A nanobody against Veillonella glutamate racemase

The binder covers a largely helical surface of glutamate racemase from an unclassified Veillonella, where histidine and charged side chains lie beside small nonpolar patches.

Target sequence: MTPIQKELPIGVFDSGIGGLSVLSVLAQEFPEEDFIYVGDSANNPVGNRPIEEIEGIATKIAEFLVAQPVKLIVIACNTFSVVALDKLSKQFDVPIVGMAQGIHDALRIKVKQKRKGPLGIMATVATINSHKHMDAVHTLKPHVKVVEQGCKDLAACIEEGHLDDAVLRHCAKEYVQPLVEANVEVAILGCTHYPLVEPILRELAKEQICFVDPAWETSDAVGAILYGEDLEQTSGRKGSIQVCVTSHADRVTSIVQDIFKDTSLEAKLITL

Starting nanobody: EVQLVESGGGLVQAGGSLRLSCVASGIKLSVFLMAWYRQPPGNERDWVATIKIKKTDYADSVKGRFTVSRDNAKNTLYLQMNSLEPEDTATYYCWDFQRGIWGQGTLVTVSS

Predicted structure:
């Protein structure tokens, strides 16, 4: 019995700016909810670190968010979700949600929009080499062709702030063109950085490919927990967004203002 | 211990109706992230319908003929199938796509 719990913010975290794509979807779907975002950019990149180190970084971020407090934590990072979700869920009492894979939405879109051809997956090289998306697709559709595209430099390019320029277009074309040539018409964006530049990806694909952002499935999971745990905000007021980073706050402020089209938003520098 | 059990399948003449049920146990169905998929003989599972907290969506091939609904008191998801056609012949599965849990399926055969 805690009516105050409903009024607490939702915590969202990532190692950098990629999780802002997830935050954008959450804010759109839950306009009355308050959010605290943490980007641990001082420890970015995390993908090549030992598993124990990745878990430790995620634990410190979760400790910070719980201390605010928050009513729910969203791990807005594919790497942290895979590596740390189970540990954090056992360690902390608040509900914790990791990134969905986007497979249901991708299969639904193929049927609804009558899109044919192989299913594409764009992700980091490490994620592609795990074959997790392909294996999950093949559990449902063992005969569907999956085209996996490891995007070696794309997340780093986006993290450096290239969101709509020639640098980004040059970098991304290398990874989109093989999907186009393979006749992919639906592709999952398996890294939270990639939706930040989805309009550019669509342009490079000459509108052939519908890109699926797993953040929408992730938001469905958040909504289910908010409803099922009786945690939905009922204030009737527009919710707030607070963005915290551990480095490069000025650059992140510019990116946040651009993503949300809101010049009043600022990234605050914090220490974990 | 979490299970989804479909029932209500059977043989039906073209133009007929069936109602499929999916009963959840070990979890509360107030979590409304469920879908119906179907697997025609010799084919793969295809999406039929989705029910979320406040939204439903249908494949074009069943829209207007099939309706999803739920009864939270009975922890049950329904698929009402009207105006059935031989092309609707399939094993129908309910799927909790948040948890990745499938039911065992229920066979629907539509004869001409």
């Amino acid at each position: 019995m805690t009516p105050i719990q409903k009024e607490l913010p939702i915590g969202v975290f990532d190692s950098g700016i990629g999780g802002l794509s997830v935050l954008s979807v959450l804010a759109q779907e839950f306009p009355e909810e308050d959010f605290i975002y943490v980007g641990d950019s001082a420890n970015n990149p995390v993908g090549n670190r030992p598993i124990e180190e990745i878990e430790g970084i995620a634990t410190k971020i979760a400790e910070f968010l719980v201390a605010q407090p928050v009513k729910l934590i969203v791990i807005a990072c594919n790497t942290f979700s895979v590596v740390a979700l189970d540990k954090l869920s056992k360690q902390f009492d608040v509900p914790i949600v990791g990134m969905a894979q986007g497979i249901h939405d991708a299969l639904r879109i193929k049927v609804k929009q009558k899109r044919k051809g192989p299913l594409g997956i764009m992700a980091t090289v490490a994620t592609i080499n795990s074959h997790k998306h392909m294996d999950a697709v093949h559990t449902l559709k063992p005969h569907v062709k999956v085209v996996e595209q490891g995007c070696k430099d794309l997340a780093a390019c986006i993290e450096e702030g290239h969101l709509d320029d020639a640098v980004l277009r040059h970098c991304a074309k290398e990874y989109v063109q093989p999907l186009v040539e393979a006749n992919v018409e639906v592709a999952i964006l398996g890294c939270t950085h990639y939706p930040l530049v989805e309009p550019i990806l669509r342009e490079l694909a000459k509108e052939q490919i519908c890109f699926v952002d797993p953040a929408w499935e992730t938001s469905d999971a958040v909504g289910a927990i908010l409803y099922g745990e009786d945690l939905e905000q009922t204030s009737g007021r527009k919710g707030s967004i607070q963005v915290c980073v551990t480095s490069h706050a000025d650059r992140v402020t510019s990116i946040v203002q651009d993503i949300f089209k809101d010049t009043s938003l600022e990234a605050k520098l914090i220490t974990l | 211990e979490v299970q989804l059990v479909e029932s209500g399948g059977g043989l039906v003449q073209a133009g007929g109706s069936l109602r499929l049920s999916c009963v959840a146990s070990g979890i509360k169905l107030s979590v409304f992230l469920m879908a119906w998929y179907r697997q025609p003989p010799g084919n793969e599972r295809d999406w039929v319908a989705t029910i979320k907290i406040k939204k439903t969506d249908y494949a074009d091939s069943v829209k207007g003929r099939f309706t999803v609904s739920r009864d939270n008191a009975k922890n049950t998801l329904y698929l009402q199938m009207n105006s059935l056609e031989p092309e609707d012949t399939a094993t129908y599965y309910c799927w909790d796509f948040q948890r990745g849990i499938w039911g065992q399926g229920t066979l629907v055969t539509v004869s001409s």

Every structure and outcome here is computed, and none has been measured. Numbering is sequential along each chain, not by an antibody scheme. Each step mutates the binder and is compared with the parent, the best design so far.

1. V31E, T50S and F97T alter a CDR1 valine that grazes target A224, a CDR2 threonine hydrogen-bonded to target H104, and a CDR3 phenylalanine resting against that histidine. Carrying these mutations, the modelled complex appears less stable than the parent. The contacts all persist, so they leave the loss unexplained, although threonine offers the histidine less nonpolar surface than phenylalanine.

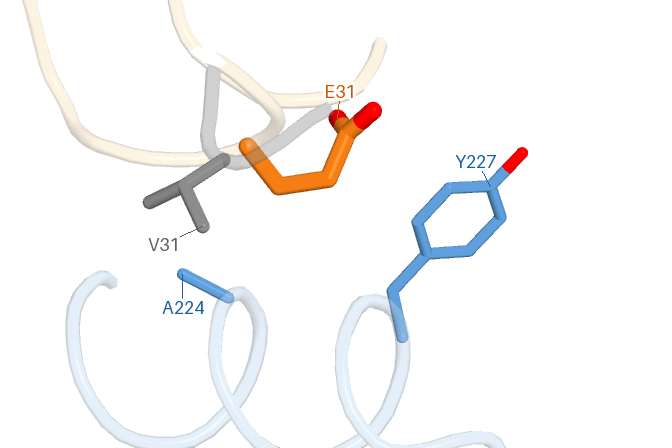
V31E near target A224 and Y227, with the old side chain gray, the new one orange and target residues blue. These views use one predicted model apiece and draw its polar contacts as dashes; the text counts only contacts that most of the models share.

2. F32Y changes a CDR1 residue without a stable contact, and I53V shortens a CDR2 residue lying against target A224 and Y227. Against the parent, the pair likely wins on predicted binding. Y32 settles onto target A224, Y227 and G228, while V53 retains the isoleucine's partners. Fuller coverage of this helix, where alanine and glycine allow close approach, may explain the gain. This design becomes the parent.

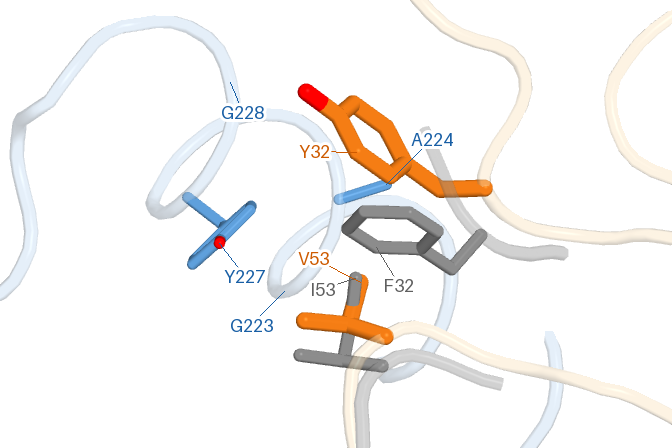
I53V and F32Y with target G223, A224, Y227 and G228.

3. K52P replaces a lysine that lies against target D220 and forms a salt bridge with it, while Y58N replaces a tyrosine that brushes target K112. In terms of predicted binding, this is a long step backward. Neither new residue holds a contact, and the binder shifts. Losing the charge pair is a plausible cause, and proline may also distort CDR2.

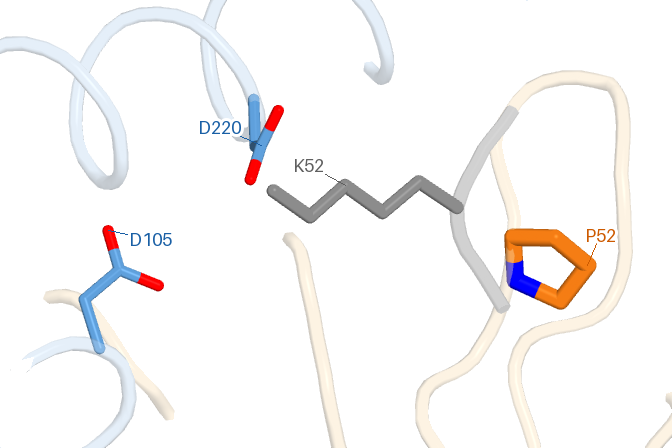
K52P with target D105 and D220.

4. L29V and A59G change residues in marginal contact with target E229 and V111, respectively, and F97S removes the ring beside target H104. For this binder, the combination is predicted to hinder binding severely. No reliable bound arrangement emerges. Serine may leave the histidine poorly covered, but without contacts to inspect this is conjecture.

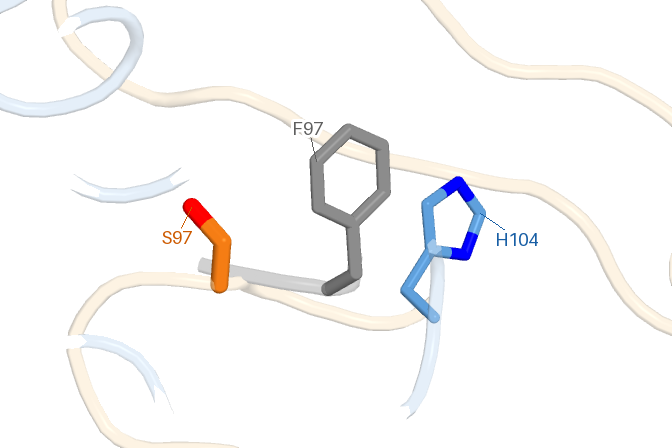
F97S with target H104.

5. K54R exchanges a lysine salt-bridged to target E232, and G100K adds a side chain at a CDR3 position with no regular partner. The variant is predicted to bind about as well as the parent. R54 preserves the salt bridge, suggesting that either positive residue serves, and K100 finds no lasting contact. The parent is retained.

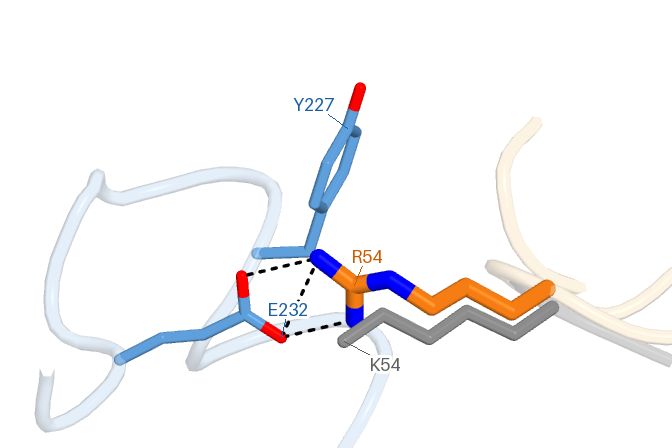
K54R with target Y227 and E232.

6. T50L removes the hydroxyl bonded to target H104, and V53T introduces one where valine meets target A224 and Y227. Carrying both, the modelled complex appears far less stable than the parent. The binder moves, leaving L50 just within reach of target D220 and T53 hydrogen-bonded to the backbone of target G223. Each side chain probably has the wrong polarity for its original site.

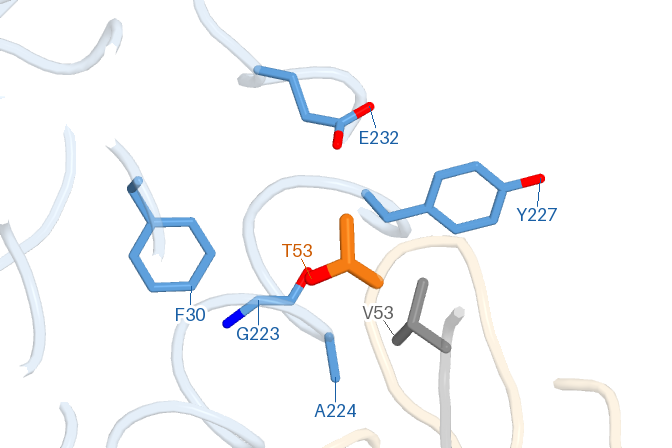
V53T with target F30, G223, A224, Y227 and E232.

7. Y58H alters the tyrosine at the fringe of target K112, and F97G deletes the side chain covering target H104. Against the parent, the pair likely loses heavily on predicted binding. H58 remains peripheral, G97 has no stable contact, and binder L33 lets go of target D220 and A224. A gap beside the histidine, or a more flexible CDR3, could loosen the neighbouring packing.

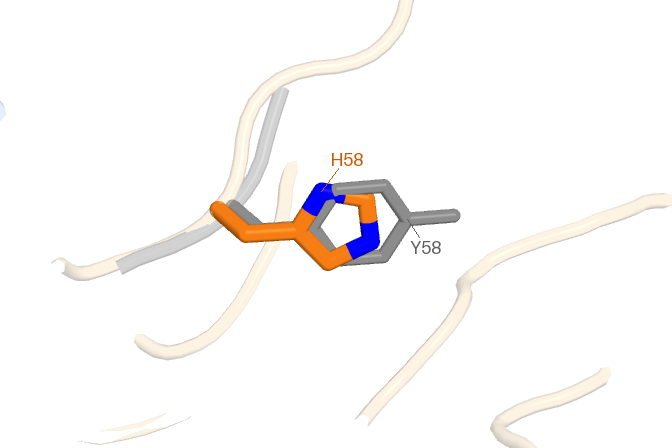
Close-up of Y58H, with no target residue near enough to be drawn.

8. A35G trims an alanine that scarcely reaches target H104, and D57G removes an aspartate salt-bridged to target R108 and K112. In terms of predicted binding, this is a major setback. The complex cannot be modelled with confidence. The basic patch presumably needs its acidic partner, though the added glycines could also weaken the nanobody's fold.

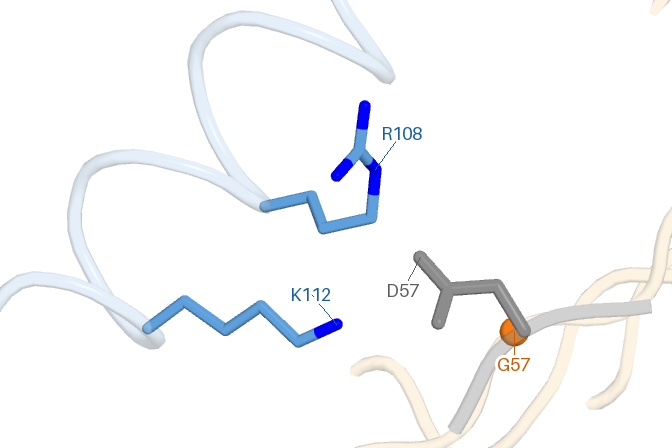
D57G with target R108 and K112.

9. S30N and G100K change positions without persistent contacts, and F97L makes the residue against target H104 aliphatic. For this binder, the set is predicted to help binding. L97 stays on the histidine, K100 hydrogen-bonds to target Q101, and N30 remains free. Binder Y37 gains target L140, and binder W102 bonds to the backbone of target T139. G100K brought no evident gain alongside K54R in step 5, so leucine may help reseat CDR3, but its effect is not isolated. All three mutations pass into the new parent.

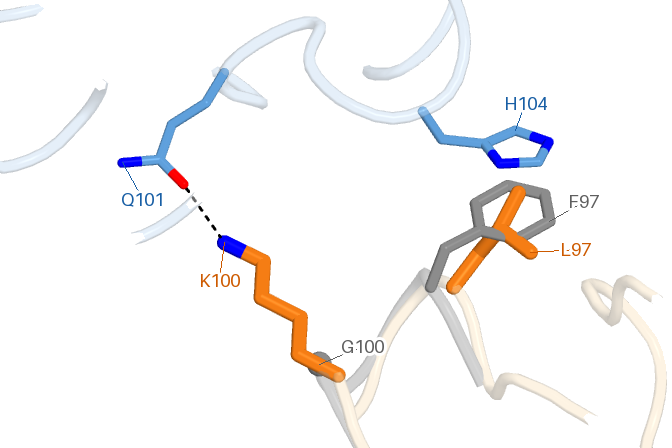
F97L and G100K with target Q101 and H104.

10. L33S shrinks a leucine resting on target D220 and A224, K54E reverses the charge paired with target E232, and L97V shortens the residue against target H104. The variant is predicted to bind much less avidly than the parent. V97 still meets the histidine, but S33 keeps only target D220, E54 loses the salt bridge, and binder V53 leaves target A224 and Y227. Thinner nonpolar packing and repulsion between glutamates may both contribute.

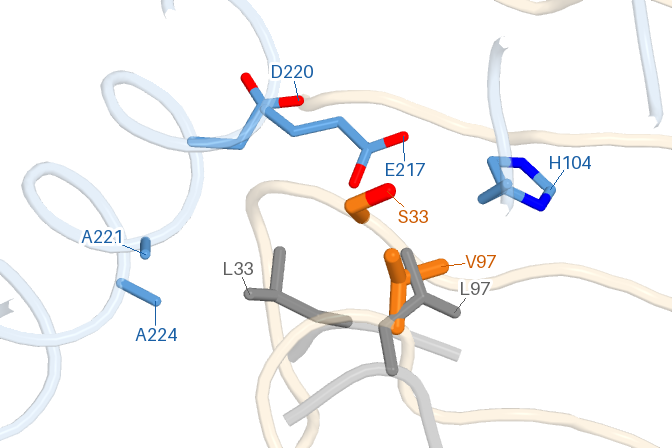
L33S and L97V with target H104, E217, D220, A221 and A224.

11. T50K replaces the threonine bonded to target H104, and Q98E charges a glutamine that skims target A221 and A224. Carrying these, the complex is predicted to be far less stable than the parent. No dependable binding geometry is found. Lysine, like leucine earlier, may be too large for position 50, and it would bring positive charge near target R108.

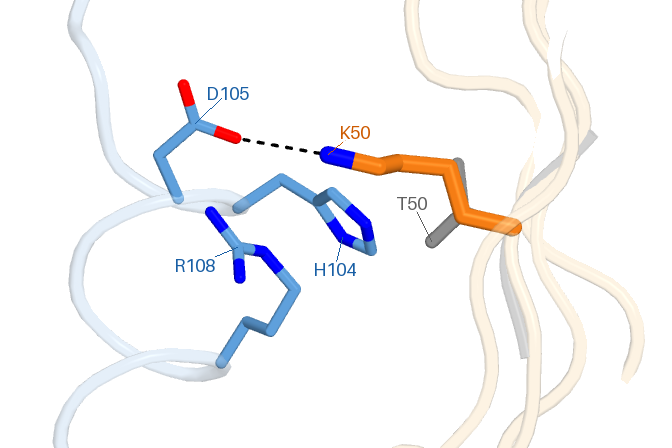
T50K with target H104, D105 and R108.

12. K52V and K55H replace lysines salt-bridged to target D220 and E29, respectively. Against the parent, the pair likely loses on predicted binding. V52 still touches the aspartate but cannot pair with its charge, and H55, probably uncharged, loses its partner. Together with step 3, this suggests that CDR2 benefits from positive charge facing these acids.

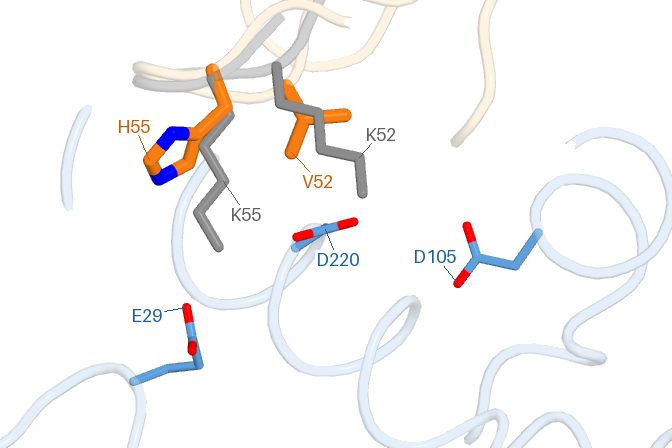
K52V and K55H with target E29, D105 and D220.

13. V31I enlarges a residue now without a steady partner, and Y32L replaces the ring lying on target A224, Y227 and G228. In terms of predicted binding, this is an improvement over the parent. I31 stays out of contact, while L32 keeps target A224 and Y227 but gives up G228. The contacts do not explain the gain, though leucine may fit the patch more comfortably. Both mutations are carried forward.

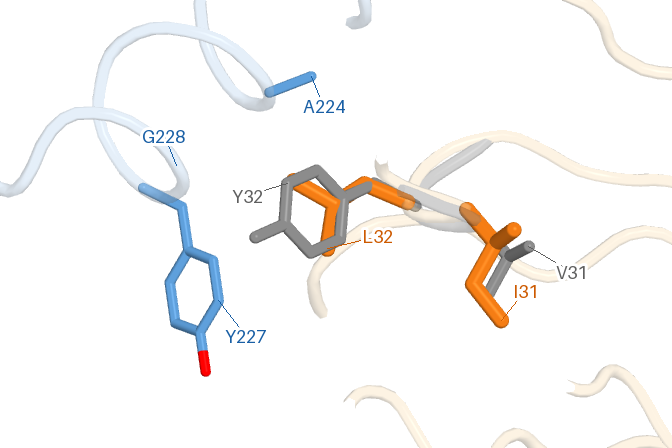
Y32L and V31I with target A224, Y227 and G228.

14. W95F reduces the ring resting on target L140, and L97N makes the residue against target H104 polar. For this binder, the pair is predicted to hinder binding greatly. F95 no longer holds the leucine, and binder K100 loses its bond to target Q101. N97 still touches the histidine, so the nature of that contact may matter more than its presence.

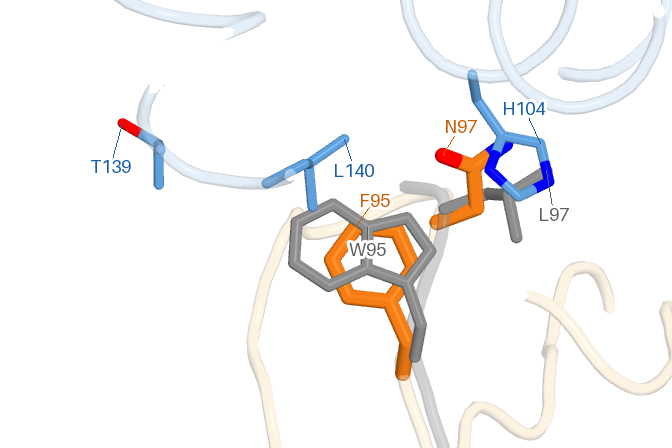
W95F and L97N with target H104, T139 and L140.

The best design comes from step 13. It differs from the start by S30N, V31I, F32L, I53V, F97L and G100K, has a confidently modelled interface, and is predicted to bind far better.

Final sequence: EVQLVESGGGLVQAGGSLRLSCVASGIKLNILLMAWYRQPPGNERDWVATIKVKKTDYADSVKGRFTVSRDNAKNTLYLQMNSLEPEDTATYYCWDLQRKIWGQGTLVTVSS

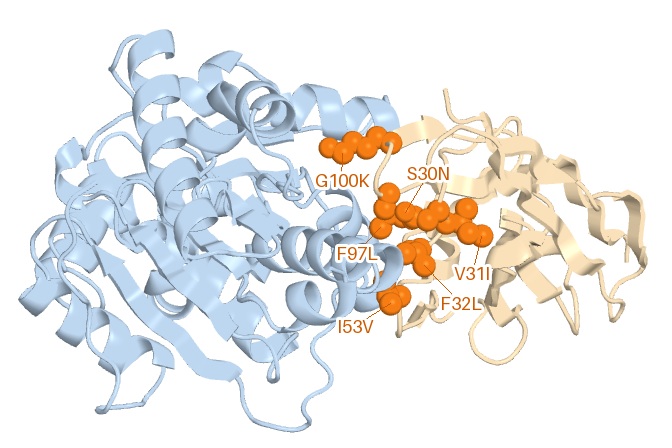
The final complex, with the target pale blue, the binder pale orange and side chains that differ from the start as orange spheres.

Because mutations always arrive in groups, the preferences at individual positions are inferences. Around target H104, the predictions favor a small hydrogen-bonding residue at binder position 50 and a sizeable hydrophobic one, such as leucine, at 97, supported by framework Y37. Target L140 is best covered by binder W95 and W102, and the patch at target A224 and Y227 by nonpolar side chains at binder positions 32, 33 and 53.

Around this core, the predictions favor complementary charges: positive residues at binder positions 52, 54 and 55 facing target D220, E232 and E29, and aspartate at binder position 57 facing target R108 and K112. They disfavor designs that remove or reverse these charges, put a long side chain at 50, shrink 95 or 97, or place polar residues at 33, 53 or 97.